# Mutations in a minibinder designed against the TFIIS central domain

The starting design was a 94-residue minibinder that placed its second and third helices, and the loop after them, against a mostly helical face of the TFIIS central domain of rat transcription elongation factor A protein 2.

Target sequence: VRNKCREMLTLALQTDHDHVAVGVSCEHLSSQIEECIFLDVGNTDMKYKNRVRSRISNLKDAKNPGLRRNVLCGAITPQQIAVMTSEEMASDELKEIRKAMTKEAIREHQMARTGGT

Starting binder sequence: SRLARLAVRSIRALRRGDLRAYQRHIRALYIHIHRLQQAGLDTPPMPALYDIVAQMYMDDDYSTRRQRERAVRQLLRVLRRNGFHRLARLVAAA

Co-folded model of the target and the binder:
């Protein structure tokens, strides 16, 4: 189960070839994300499988390419994407607004400023 | 079509209990659907087909005949509900 989930996450990260310009190992990144999901859930039963499918769906979403791009560039860590709520994944704009309000956005603003994504 | 060919091969292997062949064919089907979606063929009903094939690829619970038959029934239900009638007939006959 776990190896297949890692493959599926790798394919999701490669959507629209967004990984090419970043030069990241999607296989390594997908393994980190899968491990974080497994550690949070504790097994490979239904909750784990639903979590993996949720992440795949959001990472493939053509209407929200910013999520995938932020994960590829490291603005969203494997630890973060593994446990994010659907609301948190739905819009980069909501994430940027929330970070600005917490005053931790100065460094994130420089790195997570994704003009045009 | 390739999609239909891979689906039939997957179900024939699953029904006969050849899980190694099933895993090869269902993986190829999953990858093919993913590539169709990337090529712009991701309008309804394609997401429903993607979801059931993703579930089938992810699962390892096919050691008993009952488990394998249940998976085929669930696939047929999804195919029929979403208008894949020709594919459903091919799968049912496999």
């Amino acid at each position: 189960v776990r190896n297949k989930c890692r493959e599926m996450l790798t394919l999701a990260l490669q959507t629209d070839h967004d990984h090419v310009a970043v030069g990241v190992s999607c296989e390594h990144l997908s393994s980190q994300i899968e491990e974080c999901i497994f550690l949070d859930v504790g097994n490979t039963d239904m909750k784990y499988k639903n979590r993996v499918r949720s992440r795949i769906s959001n990472l493939k979403d053509a209407k929200n390419p910013g999520l995938r791009r932020n994960v590829l560039c490291g603005a969203i860590t494997p630890q973060q994407i593994a446990v994010m709520t659907s609301e948190e994944m739905a819009s980069d704009e909501l994430k940027e607004i929330r970070k600005a309000m917490t005053k931790e956005a100065i460094r994130e603003h420089q790195m997570a400023r994704t003009g045009g994504t | 079509s390739r999609l239909a060919r891979l689906a039939v091969r997957s179900i024939r292997a699953l029904r006969r209990g050849d899980l190694r062949a099933y895993q090869r064919h269902i993986r190829a089907l999953y990858i093919h659907i993913h590539r169709l979606q990337q090529a712009g063929l991701d309008t309804p009903p394609m997401p429903a087909l993607y979801d059931i094939v993703a579930q089938m690829y992810m699962d390892d619970d096919y050691s008993t005949r009952r488990q394998r038959e249940r998976a085929v029934r669930q696939l047929l239900r999804v195919l029929r509900r979403n208008g894949f009638h020709r594919l459903a007939r091919l799968v049912a006959a496999a």

Binder helix 2 ran past target K4, E7, M8 and L11 to the target loop at T15 and D16, and also reached target K60. Helix 3 set Y57 and M58 against target M8 and its neighbors, while binder D51, D59 and D60 formed salt bridges with target R53, K49 and K4, respectively. All structures and outcomes here came from computational prediction and assessment of the interface, not from measurement. Each mutant was built on and compared with the best design so far, called the baseline.

## H34Q

Binder H34, in helix 2, lay against target L11 and K60 and hydrogen-bonded to the lysine. The calculation disfavored glutamine here, and the mutation was dropped. Q34 kept that bond and added one to the target L11 backbone, but no longer packed against K60. Binder R27, Q55 and D60 also lost contacts, suggesting that the ring helped seat the wider interface.

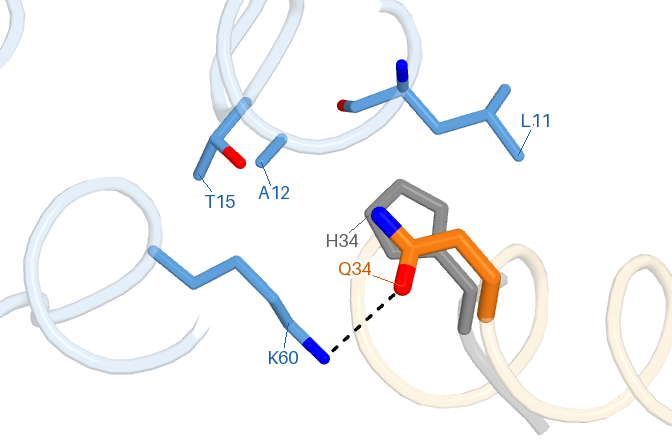
H34Q is shown with the old side chain in gray, the new one in orange, and target L11, A12, T15 and K60 in blue. In every panel, a dashed line is a polar contact in that particular model; the text goes by what most predictions agree on, which may be fewer bonds.

## A21R+Q23E+Q38D

In binder helix 2, A21 had no stable target contact, Q23 hydrogen-bonded to target K4, and Q38 rested on target T15 while bonding to the D16 backbone. The mutant was slightly favored and became the baseline. E23 formed a salt bridge with target K4, and R21 stayed out of the interface. D38 retained the backbone bond but brought its negative charge near that of target D16. The new ion pair may have outweighed this repulsion, although no mutation was tested alone.

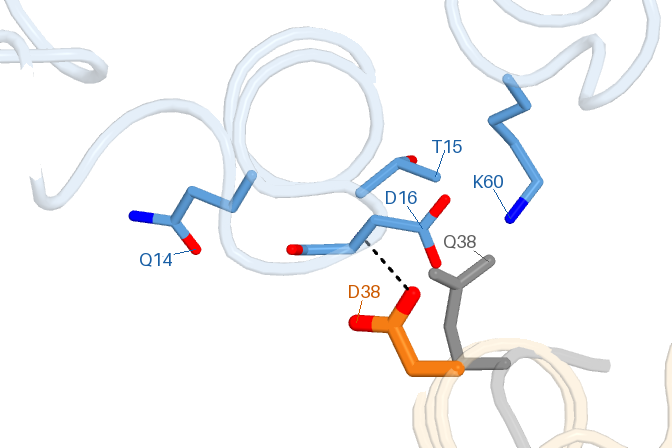
Q38D is shown beside target Q14, T15, D16 and K60.

## D38H+A54L

Binder D38 bonded to the target D16 backbone, while A54, in helix 3, only grazed target M8. The pair was disfavored and discarded. H38 rested on target T15 without the backbone bond, and L54 reached target M8, R53 and I56. Binder H34 and Q37 lost their bonds to target K60, and M58 left target M8. Added bulk at either site may have displaced existing contacts.

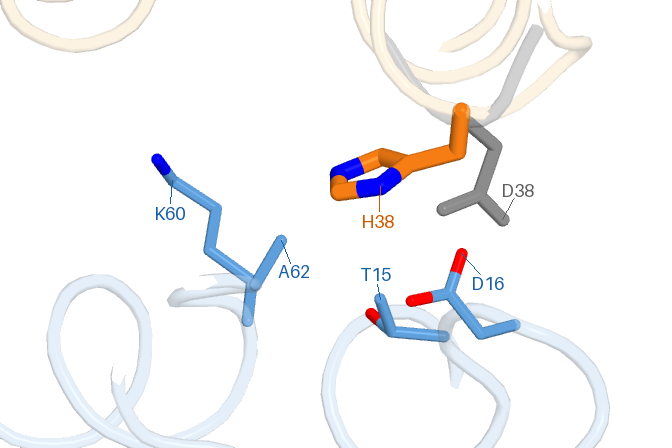
D38H is shown near target T15, D16 and K60, with the baseline binder overlaid on the mutant pose.

## R27K+Q55E

Binder R27, in helix 2, lay along target E7 in a salt bridge, and Q55, in helix 3, leaned on target R53. The calculation had no clear preference, so the baseline stood. K27 preserved the salt bridge without the packing, whereas E55 only brushed target R53 despite their opposite charges. Binder E23 and H34 gained packing, perhaps offsetting these losses.

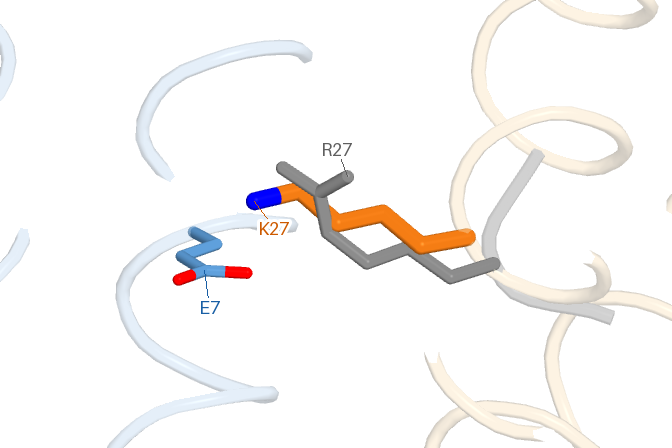
R27K is shown with target E7.

## D38V+D60L

Binder D38 held the target D16 backbone, and loop residue D60 now only lay against target V1. Replacing both with hydrophobic residues was disfavored, and neither was kept. V38 met target T15 and L60 stayed on target V1, but binder Y30 lost its contact with target L11, while H34 and Y50 lost interactions with target K60. A valine side chain cannot hydrogen-bond, which may have contributed.

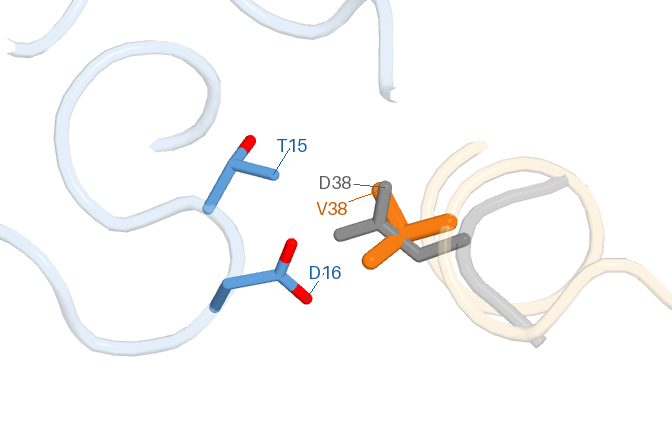
D38V is shown beside target T15 and D16, with the baseline binder overlaid on the mutant pose.

## Y30W+I31M+Y50V

In binder helix 2, Y30 covered target M8 and L11, and I31 lightly touched target E7 and L11. Y50, in helix 3, lay against target I56 and K60. The calculation disfavored the combination, leaving the baseline unchanged. W30 kept the same partners, M31 remained marginal, and V50 contacted only target K60. With contacts also gained elsewhere, the structure offered no clear explanation.

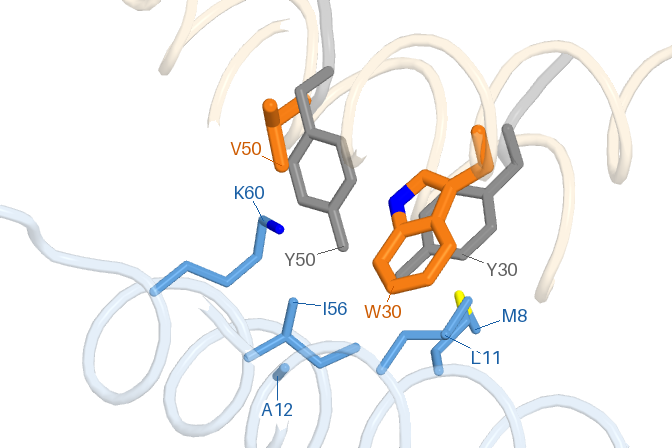
Y30W and Y50V are shown with target M8, L11, I56 and K60.

## D59S+Y62L

In the binder loop after helix 3, D59 formed a salt bridge with target K49, and Y62 had no persistent target contact. This mutant was favored, and both mutations were carried forward. S59 only skimmed target K4, L62 remained outside the interface, and binder M58 lost contact with target C5. Binder D60 now paired with target K49, possibly making D59 dispensable, but the contacts did not explain the gain itself.

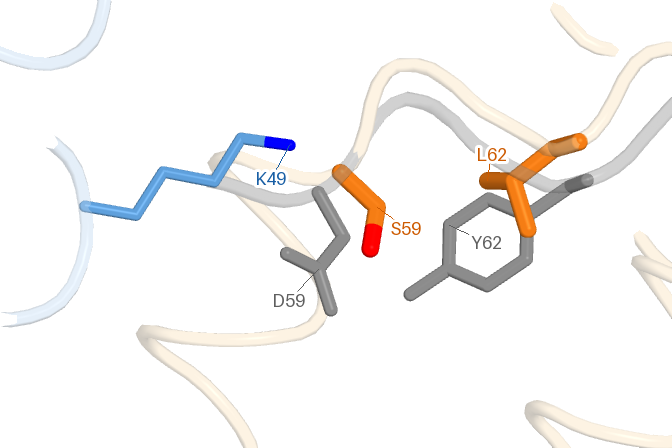
D59S and Y62L are shown with target K49.

## R27Y+M58I

Binder R27 paired with target E7, and M58, at the end of helix 3, nestled among target M8, K49, V52 and R53. The result was about neutral, and the mutant was not adopted. Y27 hardly reached target E7, while I58 kept most of the methionine's partners, exchanging target V52 for C5. New contacts from binder I31 and Q55 may have balanced the lost salt bridge and losses at H34 and Y50.

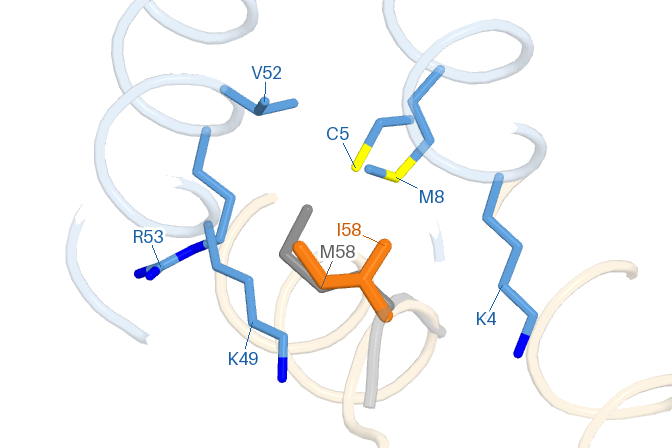
M58I is shown among target C5, M8, K49, V52 and R53.

## D38H+A54Y

Binder D38 bonded to the target D16 backbone, and A54 sat just within reach of target M8 and R53. The calculation strongly disfavored this pair, and it was set aside. H38 bonded to target D16, though no longer through its backbone. Y54 pressed against target M8 and R53 and bonded to the target backbone at K49 and R53. Binder Y30 and H34, however, both lost hold of target L11. As with A54L, a larger residue may have shifted helix 2, but both mutants also carried D38H.

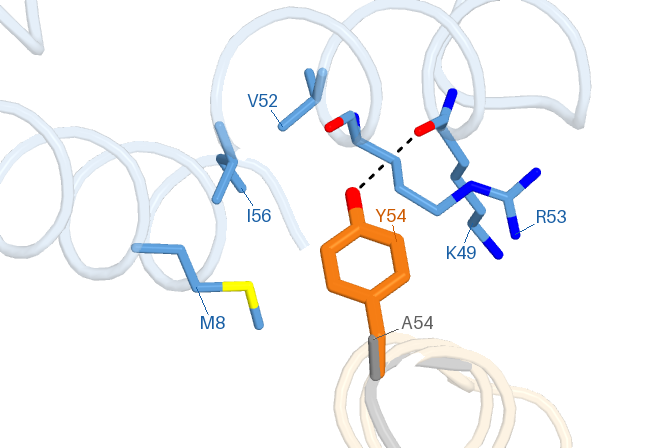
A54Y is shown among target M8, K49, R53 and I56, with the baseline binder overlaid on the mutant pose.

## M58W

Binder M58 occupied the site lined by target M8, K49, V52 and R53. Tryptophan was strongly disfavored, so methionine stayed. W58 added target K4 and C5 and lost V52. The salt bridges from binder D51 and D60 to target R53 and K49 disappeared, as did the packing of Y50 against target K60. The rigid indole was probably too large to fit without disturbing its surroundings.

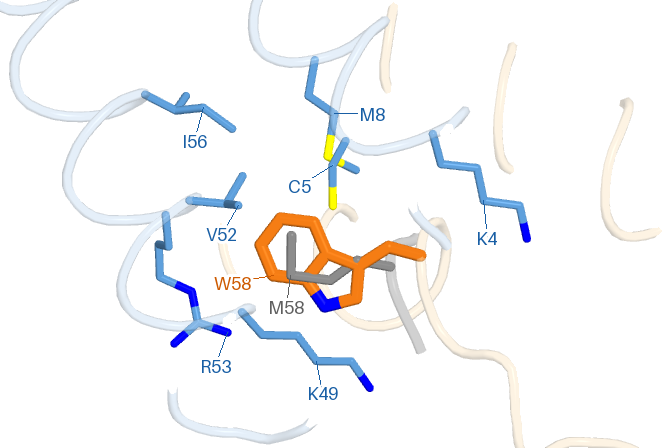
M58W is shown among target K4, C5, M8, K49, V52 and R53.

## Y30L+M58D+D60Q

Binder Y30 covered target M8 and L11, M58 filled the neighboring site, and D60 touched target V1 and paired with K49. The triple mutant was strongly disfavored and was not retained. It could not be placed reliably on the target, so no new contacts could be assigned. Putting a charge where methionine had packed was a plausible cause, though the other mutations may have contributed.

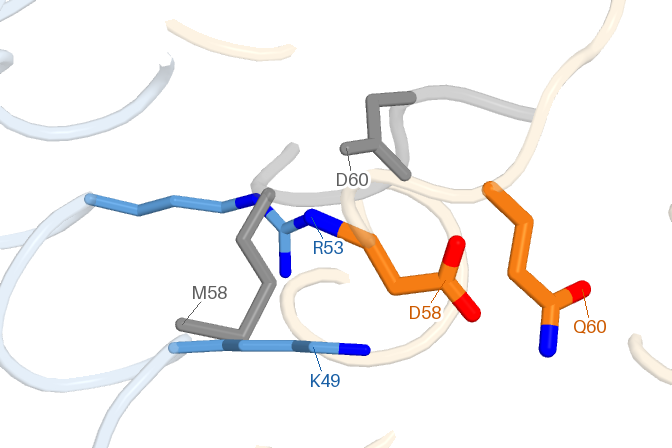
M58D and D60Q are shown with target K49 and R53, with the baseline binder overlaid on the mutant pose.

## H34W+Y57R

Binder H34 linked target L11 and K60. Y57, in helix 3, lay against target K4 and M8, bonding to K4 through its own backbone and to target E7 through its side chain. The calculation strongly disfavored the mutant, and the baseline was kept. The predicted placement was too uncertain to interpret. Tryptophan may have crowded its site, or arginine may have replaced useful aromatic packing with a positive charge beside target K4.

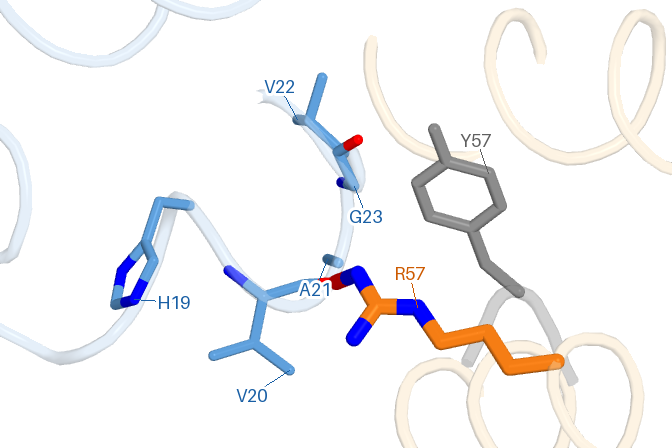
Y57R is shown with target H19, V20, A21, V22 and G23, with the baseline binder overlaid on the mutant pose.

## Y50A

Binder Y50 extended from helix 3 to target I56 and K60. Trimming it to alanine was favored, giving a new baseline. A50 scarcely reached target K60, and binder H34 lost its bond to that lysine, but M58 regained target C5. Removing the ring may have let helix 3 settle more comfortably. The earlier Y50V had also shortened this residue, but its effect could not be separated from the accompanying mutations.

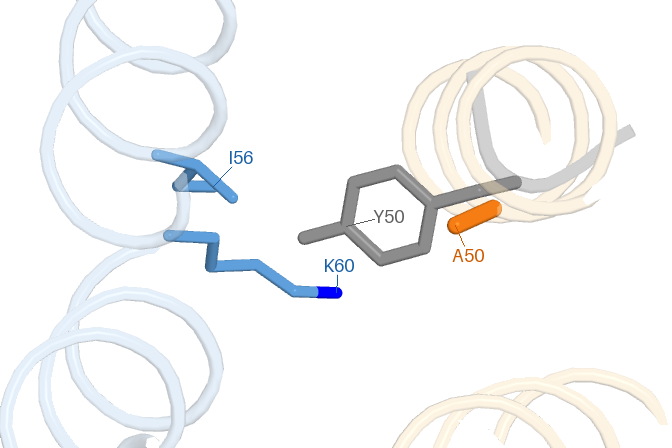
Y50A is shown beside target I56 and K60.

## D38A+T43D

Binder D38 rested on target T15 and bonded to the D16 backbone, while loop residue T43 had no lasting target contact. The pair was disfavored by the calculation and dropped. Neither new residue engaged the target. Binder H34 recovered its bond to target K60, and M58 lost target C5. Losing the hold on the target loop probably cost more than was gained by relieving charge repulsion, although T43D could also have mattered.

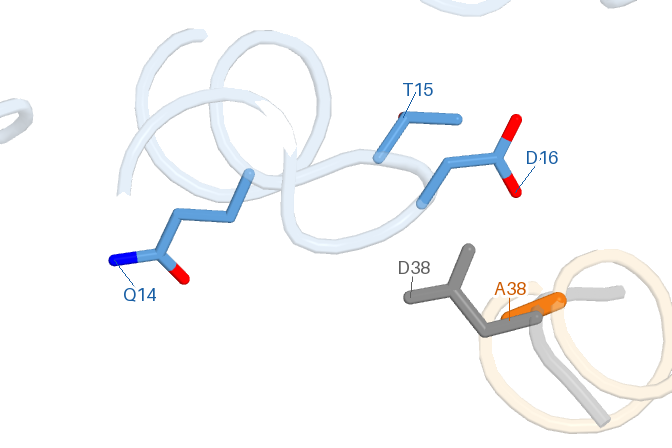
D38A is shown beside target Q14, T15 and D16.

## A21R+Q23E+Q38D+Y50A+D59S+Y62L

The best design overall was the baseline established by Y50A. It carried these six mutations, was strongly favored over the starting design, and had a confidently predicted interface.

Final binder sequence: SRLARLAVRSIRALRRGDLRRYERHIRALYIHIHRLQDAGLDTPPMPALADIVAQMYMSDDLSTRRQRERAVRQLLRVLRRNGFHRLARLVAAA

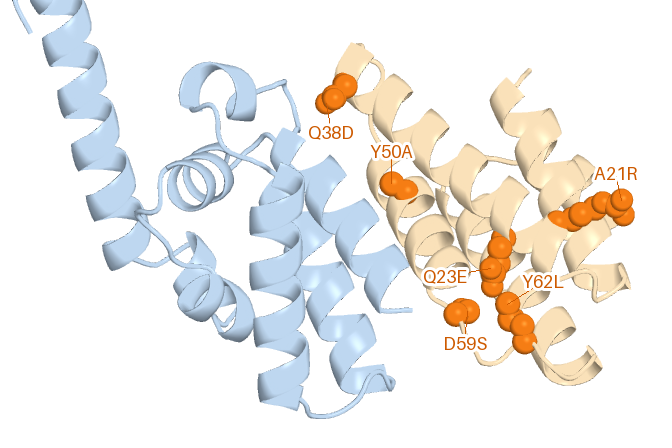
The final complex is shown with the target in pale blue, the binder in pale orange, and the mutated side chains as orange spheres.

The predictions favored a binder that covered target M8 and L11 with Y30, H34, Y57 and M58. Binder position 58 suited a medium-sized hydrophobic residue: isoleucine was tolerated alongside R27Y, whereas tryptophan alone was strongly disfavored. Histidine was preferred to glutamine at 34. Support for the two tyrosines was less direct, because they were changed only in combinations.

Around this center, the favored design matched charges, pairing binder E23, D51 and D60 with target K4, R53 and K49. Binder R27 paired with target E7 but appeared replaceable. Binder Q37 hydrogen-bonded to target K60, and position 38 seemed to need a side chain that bonded to the target D16 backbone, since every combination that replaced D38 lost this bond and was disfavored.

The predictions also favored alanine at binder position 50 and the S59 and L62 pair in the loop. They argued against excess bulk at 58 and, less conclusively, against bulk at 54 or charge at 57 and 58. Extra contacts from a larger side chain did not improve predicted binding when established interactions elsewhere were lost.